The target is a lipoprotein from Acinetobacter, or possibly one domain of it, and the binder is a nanobody. The site combines strands carrying hydrophobic side chains with loops rich in acidic ones.

Target sequence: MKKLIFAGLCLSLSTLACAGAKESLVGKRLVLDLPDTECAGLSFAKNGKDAAMYAEMGQCQDPLPLRVKWLDDKTFILIEKVRTNNISPPRSYLYKVQSVNQHYVKLTQIWTGWGDSKDDTLGYYFK

Starting nanobody: DVQLQASGGGSVQAGGSLRLSCVASQNIDIFLTMGWYRQVPGSQRERVALISSSSTYYAGSVEGRFTISRDNAKNSIYLQMNNLKPEDSAVYYCRAFLPRLYWGQGTQVTVSS

A model of the two together, with the target as the first chain:
Amino acid sequence: MKKLIFAGLCLSLSTLACAGAKESLVGKRLVLDLPDTECAGLSFAKNGKDAAMYAEMGQCQDPLPLRVKWLDDKTFILIEKVRTNNISPPRSYLYKVQSVNQHYVKLTQIWTGWGDSKDDTLGYYFK
Amino acid sequence: DVQLQASGGGSVQAGGSLRLSCVASQNIDIFLTMGWYRQVPGSQRERVALISSSSTYYAGSVEGRFTISRDNAKNSIYLQMNNLKPEDSAVYYCRAFLPRLYWGQGTQVTVSS
């Protein structure tokens, strides 16, 4: 169990070092920390605009390309980048960064569907 | 909230066939993948068959005998199991992935030699 906490000590650091969450994810590959999961997860391109979602299918060689829009340092939306069908609008996935350190991140997917349901928090390892 | 209801299990003689069904409470187009896993008591769940909008995957032990399919109009996936063997006996679970995991209740398949 890691004991290091990315505290974001703003008094001694620049705004970029203090912000933490967005900067910590840009350019990174995240792998879901779940049983029976080898490669599913997310990636964030270094350009800060592109992302991908990896479903557990084969060796995850065909990720879903997405664009990412950061609403604030800890909140982002992933939106389908290419048309996958002719009948629905682009799917989108709303996330909040619950915690992040140098080895592990917890993301909460905010429920945006019909009715009342719980948000879902999952952990990821950095690859 | 997403609910998955698996059905179609039962007892059959070796060489027989069964068809499993999994009905989702929502349009299945929202899921990145859906599929079937199975579990024998005392073992971990193992992947059996997975399906996306463009691809399928089968475990080697069932390839050529099992067929997974989707029916978007009925919010369902199916597993057609042919030429069943005693080693196919297990509890079969439906799963959907949207980076959340949703599991159905199991349905028992028992294949007698």

Numbering runs sequentially along each chain and follows no antibody scheme. The structures and binding outcomes here are all predictions, with no measurements behind them.

At the start, the binder's CDR1 backbone hydrogen-bonds to target Arg91, CDR2 rests on target Met57, and CDR3 lies across the strands. Framework Arg47 forms salt bridges with target Glu38 and Glu56. Each step makes one substitution in the working design, the best so far.

Binder Leu98 in CDR3 grazes target Tyr93 and Gln109. Should L98I bind worse than the working design? No, it is predicted to bind about the same. Isoleucine packs against Tyr93, and the similar size probably makes it an even trade. Leucine stays.

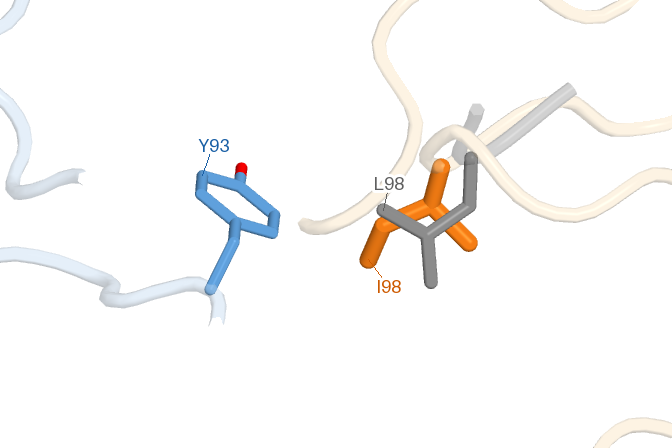
L98I beside target Tyr93, with the old side chain gray, the new one orange and target residues blue. These views use one predicted model apiece and draw its polar contacts as dashes; the text counts only contacts that most of the models share.

Binder Thr33 in CDR1 packs against target Met57. Would T33S hurt binding? No, it is predicted to help. Serine only brushes target Ala55, Glu56 and Met57, but binder Gln44 now meets target Pro35, and Arg47 hydrogen-bonds to the backbone of target Asp36. Shedding a methyl group may let the framework settle closer. T33S joins the working design.

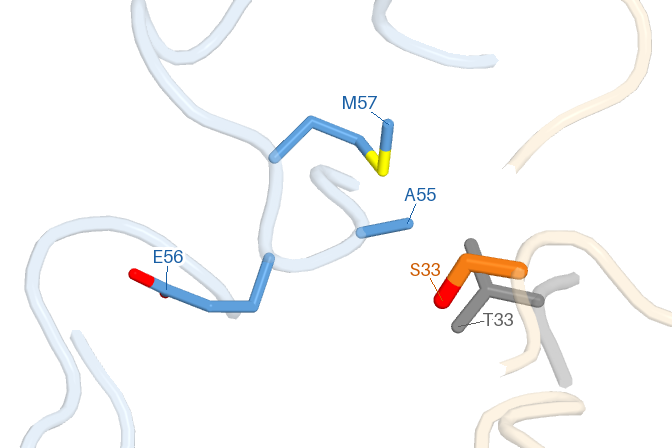
T33S with target Ala55, Glu56 and Met57.

Binder Pro99 in CDR3 sits against target Met53 and Tyr93. Is it true that P99W binds more poorly? Yes, the model ranks it lower. Tryptophan keeps Met53 and hydrogen-bonds to target Gln109, but the binder shifts, and the framework contacts with Pro35 and Asp36 go. The ring seems too bulky, and proline stays.

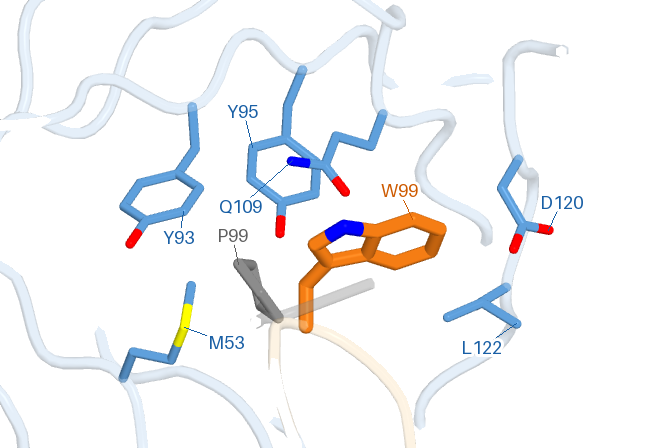
P99W with target Met53, Tyr93 and Gln109.

Binder Ser52 in CDR2 lies against target Met57. Does S52M bind less well? Yes, far less well by prediction. No reliable bound arrangement emerges, so there are no new contacts to read. A long side chain may simply not fit, and serine stays.

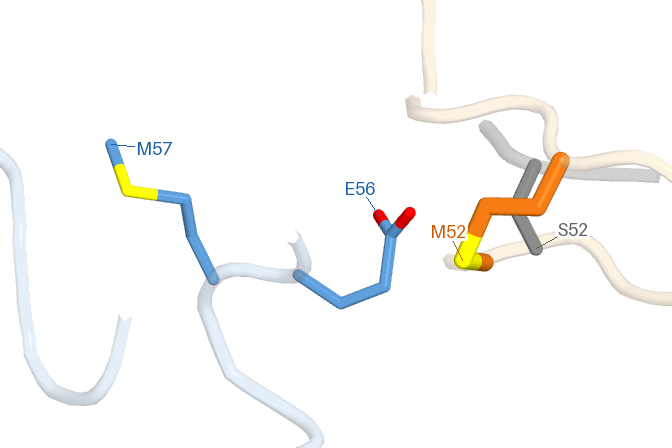
S52M with target Glu56 and Met57.

Binder Leu101 in CDR3 contacts target Leu34. Would L101T leave binding unaffected? No, predicted binding drops sharply, and the binder cannot be placed with confidence. Shorter, more polar threonine probably cannot reproduce the hydrophobic fit between the leucines. The substitution is dropped.

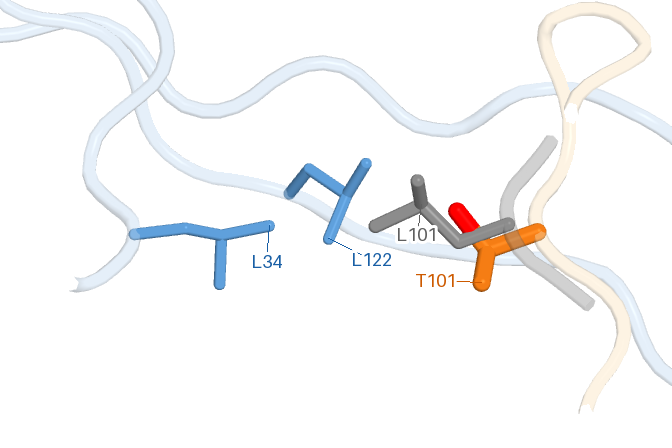
L101T with target Leu34 and Leu122.

Binder Ser55 in CDR2 hardly reaches target Met57. Might S55H make a weaker binder? A stronger one, in fact, according to the model. Histidine packs against target Gln61 and Asp62 and hydrogen-bonds to both, so its polar ring apparently spans a gap that serine cannot. S55H is carried forward.

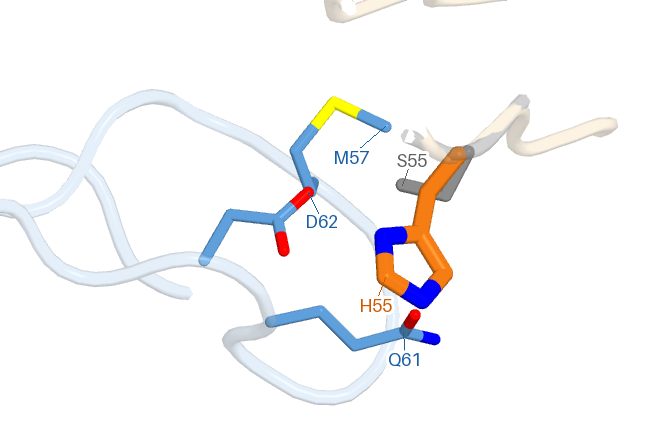
S55H with target Met57, Gln61 and Asp62.

With His55 in place, binder Ser52 still rests on target Met57. Should S52M bind worse in this setting? Yes, it is predicted to be far worse, again without a dependable placement. The nearby histidine evidently does not make room for methionine, and serine remains.

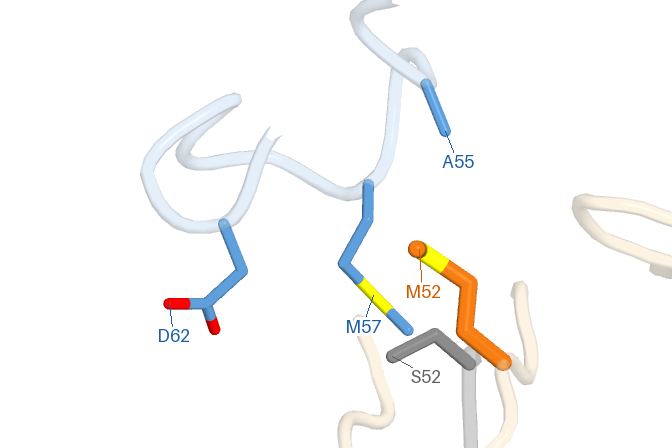
S52M with target Ala55, Met57 and Asp62.

Binder Ser53 in CDR2 has no lasting contact with the target. Would S53K hurt? No, it is expected to help. Lysine hydrogen-bonds to the backbone of target Thr84, although His55 loses its packing against target Asp62. The long, amine-tipped chain likely reaches a carbonyl beyond serine's range. S53K enters the working design.

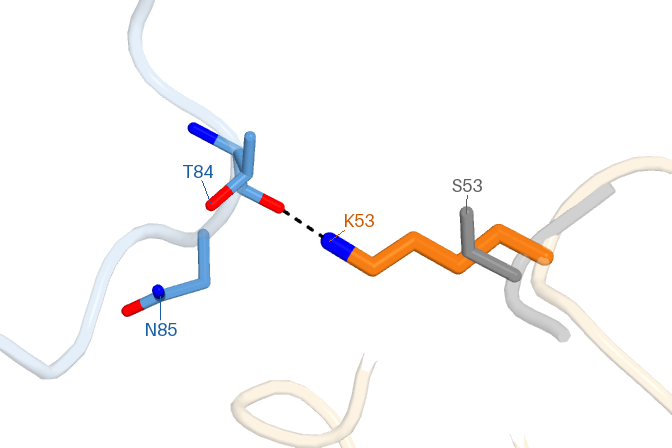
S53K with target Thr84 and Asn85.

Binder Tyr57 in CDR2 lies on target Gly58. Is it true that Y57E binds more poorly? Yes, much more poorly in the prediction. Glutamate touches target Met57 and hydrogen-bonds to the Gly58 backbone. Some contacts form elsewhere, but those with target Ile87 and Pro35 vanish. Trading a flat ring for a negative charge probably suits this acidic loop badly, so tyrosine stays.

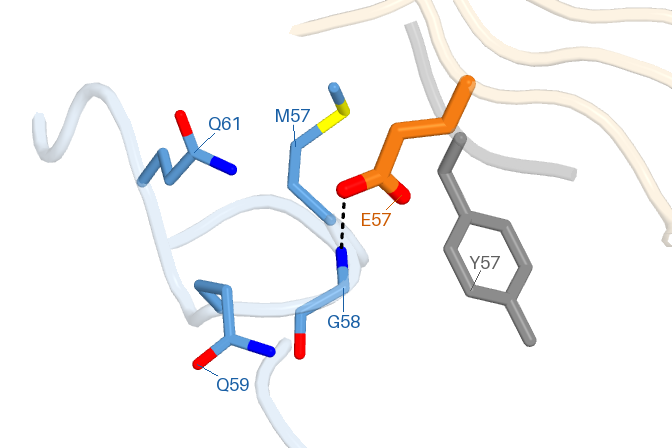
Y57E with target Met57, Gly58 and Gln61.

Binder Leu50 in CDR2 covers target Glu56 and Met57. Does L50V bind less well? Yes, its predicted binding is weaker. Valine keeps only Met57, and binder Arg47 loses a salt bridge and a hydrogen bond to target Asp36. Leucine's extra length seems to support this part of the interface, and it is retained.

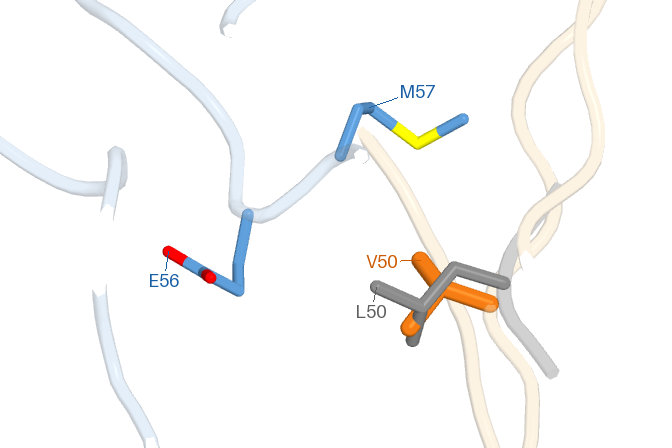
L50V with target Glu56 and Met57.

Binder Leu98 now lightly touches target Arg91 and Tyr93. Would L98W leave binding unaffected? No, computed binding falls. Tryptophan packs against both and hydrogen-bonds to Tyr93, while binder Arg100 gains a hydrogen bond to target Gln109. These added contacts do not explain the decline, though the bulk may strain the loop. Leucine stays.

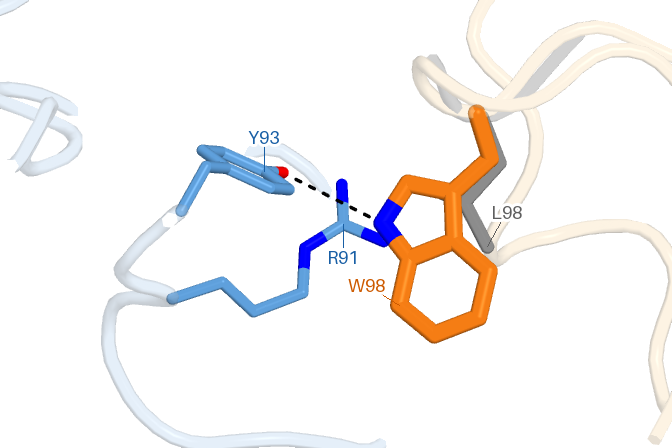
L98W with target Arg91 and Tyr93.

Binder Pro99 still contacts target Met53 and Tyr93. Might P99H make a weaker binder? Yes, a far weaker one by prediction. Histidine leaves both partners to hydrogen-bond with target Gln109 and Asp120, and the binder shifts, losing target Ile87 and Pro35. As with tryptophan, a larger ring appears to displace the nanobody. The substitution is set aside.

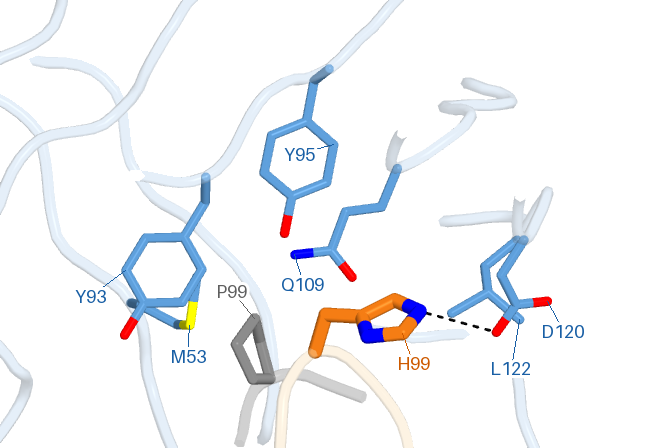
P99H with target Met53, Tyr93, Gln109 and Asp120.

Binder Arg95 in CDR3 just reaches target Glu56. Should R95Y bind worse? Yes, it is predicted to be much worse. Tyrosine finds no consistent partner, and binder Gln44 leaves target Pro35. Arginine may supply useful positive charge near the acidic loop even with little direct contact, and it is kept.

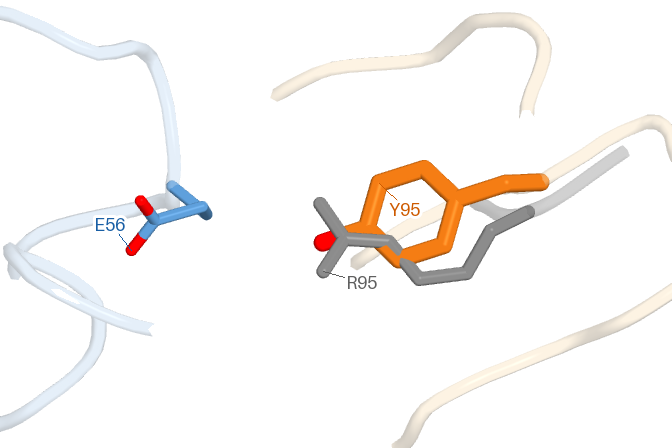
R95Y with target Glu56.

Binder Ser54 in CDR2 skims target Asp62. Would S54H hurt? No, the model suggests no real effect. Histidine also only skims Asp62, so this position probably lies at the rim of the interface. The working design keeps serine.

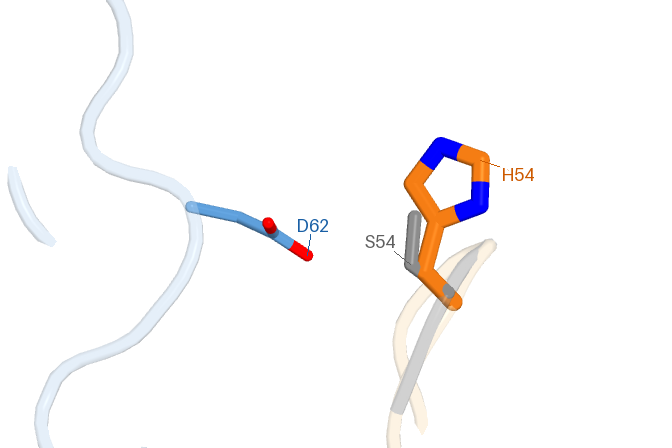
S54H with target Asp62.

Binder Leu101 still meets target Leu34. Is it true that L101F binds more poorly? Yes, it is predicted to fare far worse. Phenylalanine reaches target Leu32, Leu34 and Leu122, while binder Tyr57 loses target Gly58. The wider packing does not account for the result, but together with threonine it suggests a spot that needs leucine's size and shape. Leucine remains.

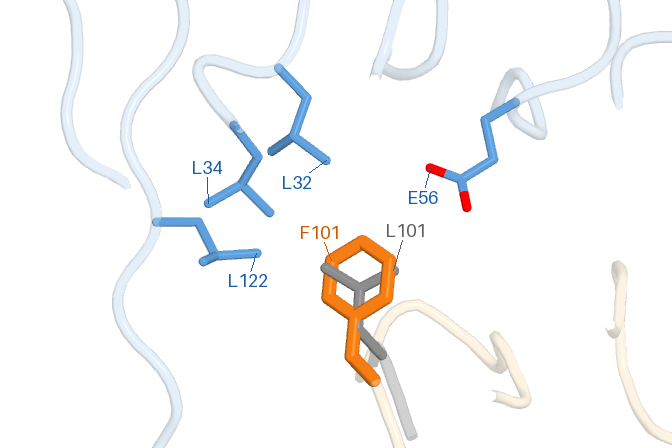
L101F with target Leu32, Leu34 and Leu122.

Binder Asp29 in CDR1 brushes the target loop from Thr84 to Ile87. Does D29G bind less well? Yes, far less well in the model. Glycine holds no regular contact, and binder Gln44 loses target Pro35. Such light contacts hardly explain so large a drop, but glycine may make CDR1 too flexible. Aspartate stays.

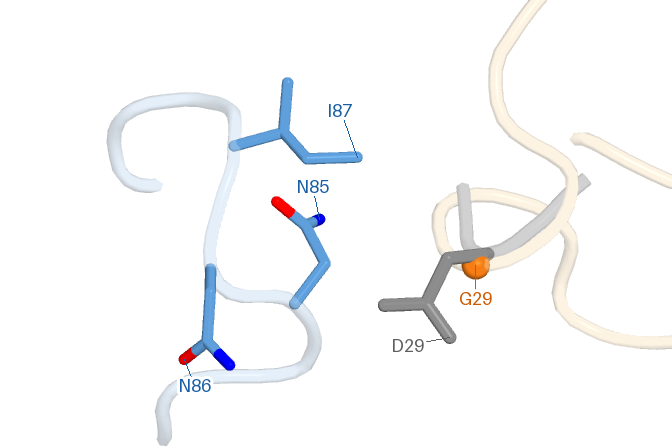
D29G with target Asn85, Asn86 and Ile87.

Binder Ser52 remains against target Met57. Would S52F leave binding unaffected? No, predicted binding falls steeply. Phenylalanine still touches Met57, but binder Lys53 loses target Thr84, Ile30 loses target Ile87, and Gln44 loses target Pro35. Like methionine, it is probably too large for the space, and serine is kept.

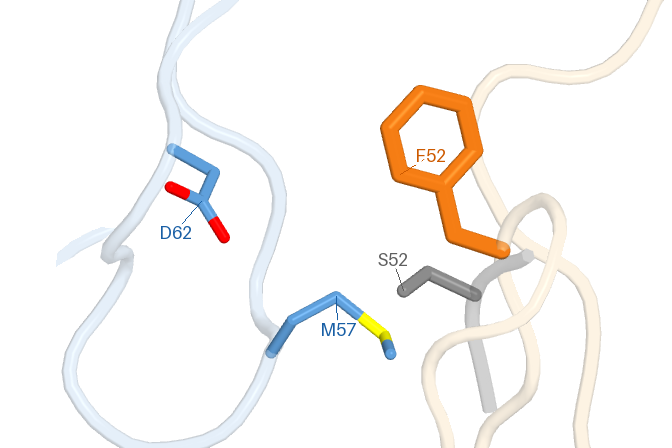
S52F with target Met57 and Asp62.

Binder Pro99 continues to rest on target Met53 and Tyr93. Might P99A make a weaker binder? No, it is predicted to be stronger. Alanine keeps both partners. Binder Leu32 gains target Ala55 and binder Phe97 gains target Leu32 and Met53, although Ile30 leaves target Ile87. Where larger rings displace the binder, a small side chain seems to let its neighbours settle in. P99A is kept.

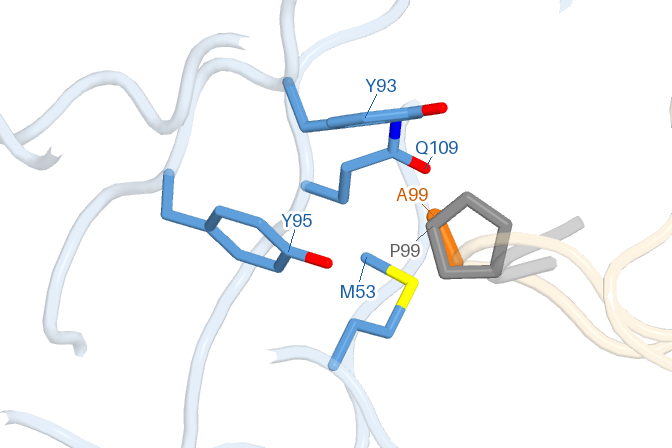
P99A with target Met53, Tyr93 and Gln109.

The best design overall carries T33S/S53K/S55H/P99A. It is predicted to bind far better than the starting nanobody, and its interface is modelled with confidence.

Final nanobody: DVQLQASGGGSVQAGGSLRLSCVASQNIDIFLSMGWYRQVPGSQRERVALISKSHTYYAGSVEGRFTISRDNAKNSIYLQMNNLKPEDSAVYYCRAFLARLYWGQGTQVTVSS

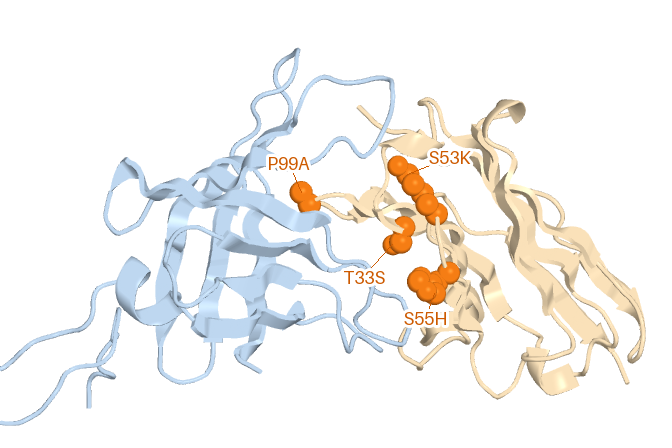
The final complex, with the target pale blue, the binder pale orange and the side chains that differ from the start as orange spheres.

For this target, the predictions favor a closely fitted hydrophobic centre. Binder Leu32, Phe97, Leu98 and Ala99 cover the surface around target Met53, Ala55 and Tyr93, and Leu101 meets target Leu34. Position 99 does best small, 98 accepts leucine or isoleucine, and 101 prefers leucine. Around target Glu56, Met57 and Gly58, the favored binder residues are serine at 33 and 52, leucine at 50 and tyrosine at 57.

At the edges, the predictions favor polar side chains with reach: binder Lys53 to the backbone of target Thr84, and His55 to target Gln61 and Asp62. Binder Arg47 pairs with target Asp36, Glu38 and Glu56, and Arg100 lies by target Gln109 and Asp120, though neither arginine is varied here. Binder Asp29 and Arg95 appear worth keeping despite their light contacts.

The predictions argue against bulk at binder positions 52, 98, 99 and 101, shorter side chains at 50 and 101, and a negative charge at 57. An added contact is a poor guide on its own, since several substitutions gain one while the binder loses its hold elsewhere.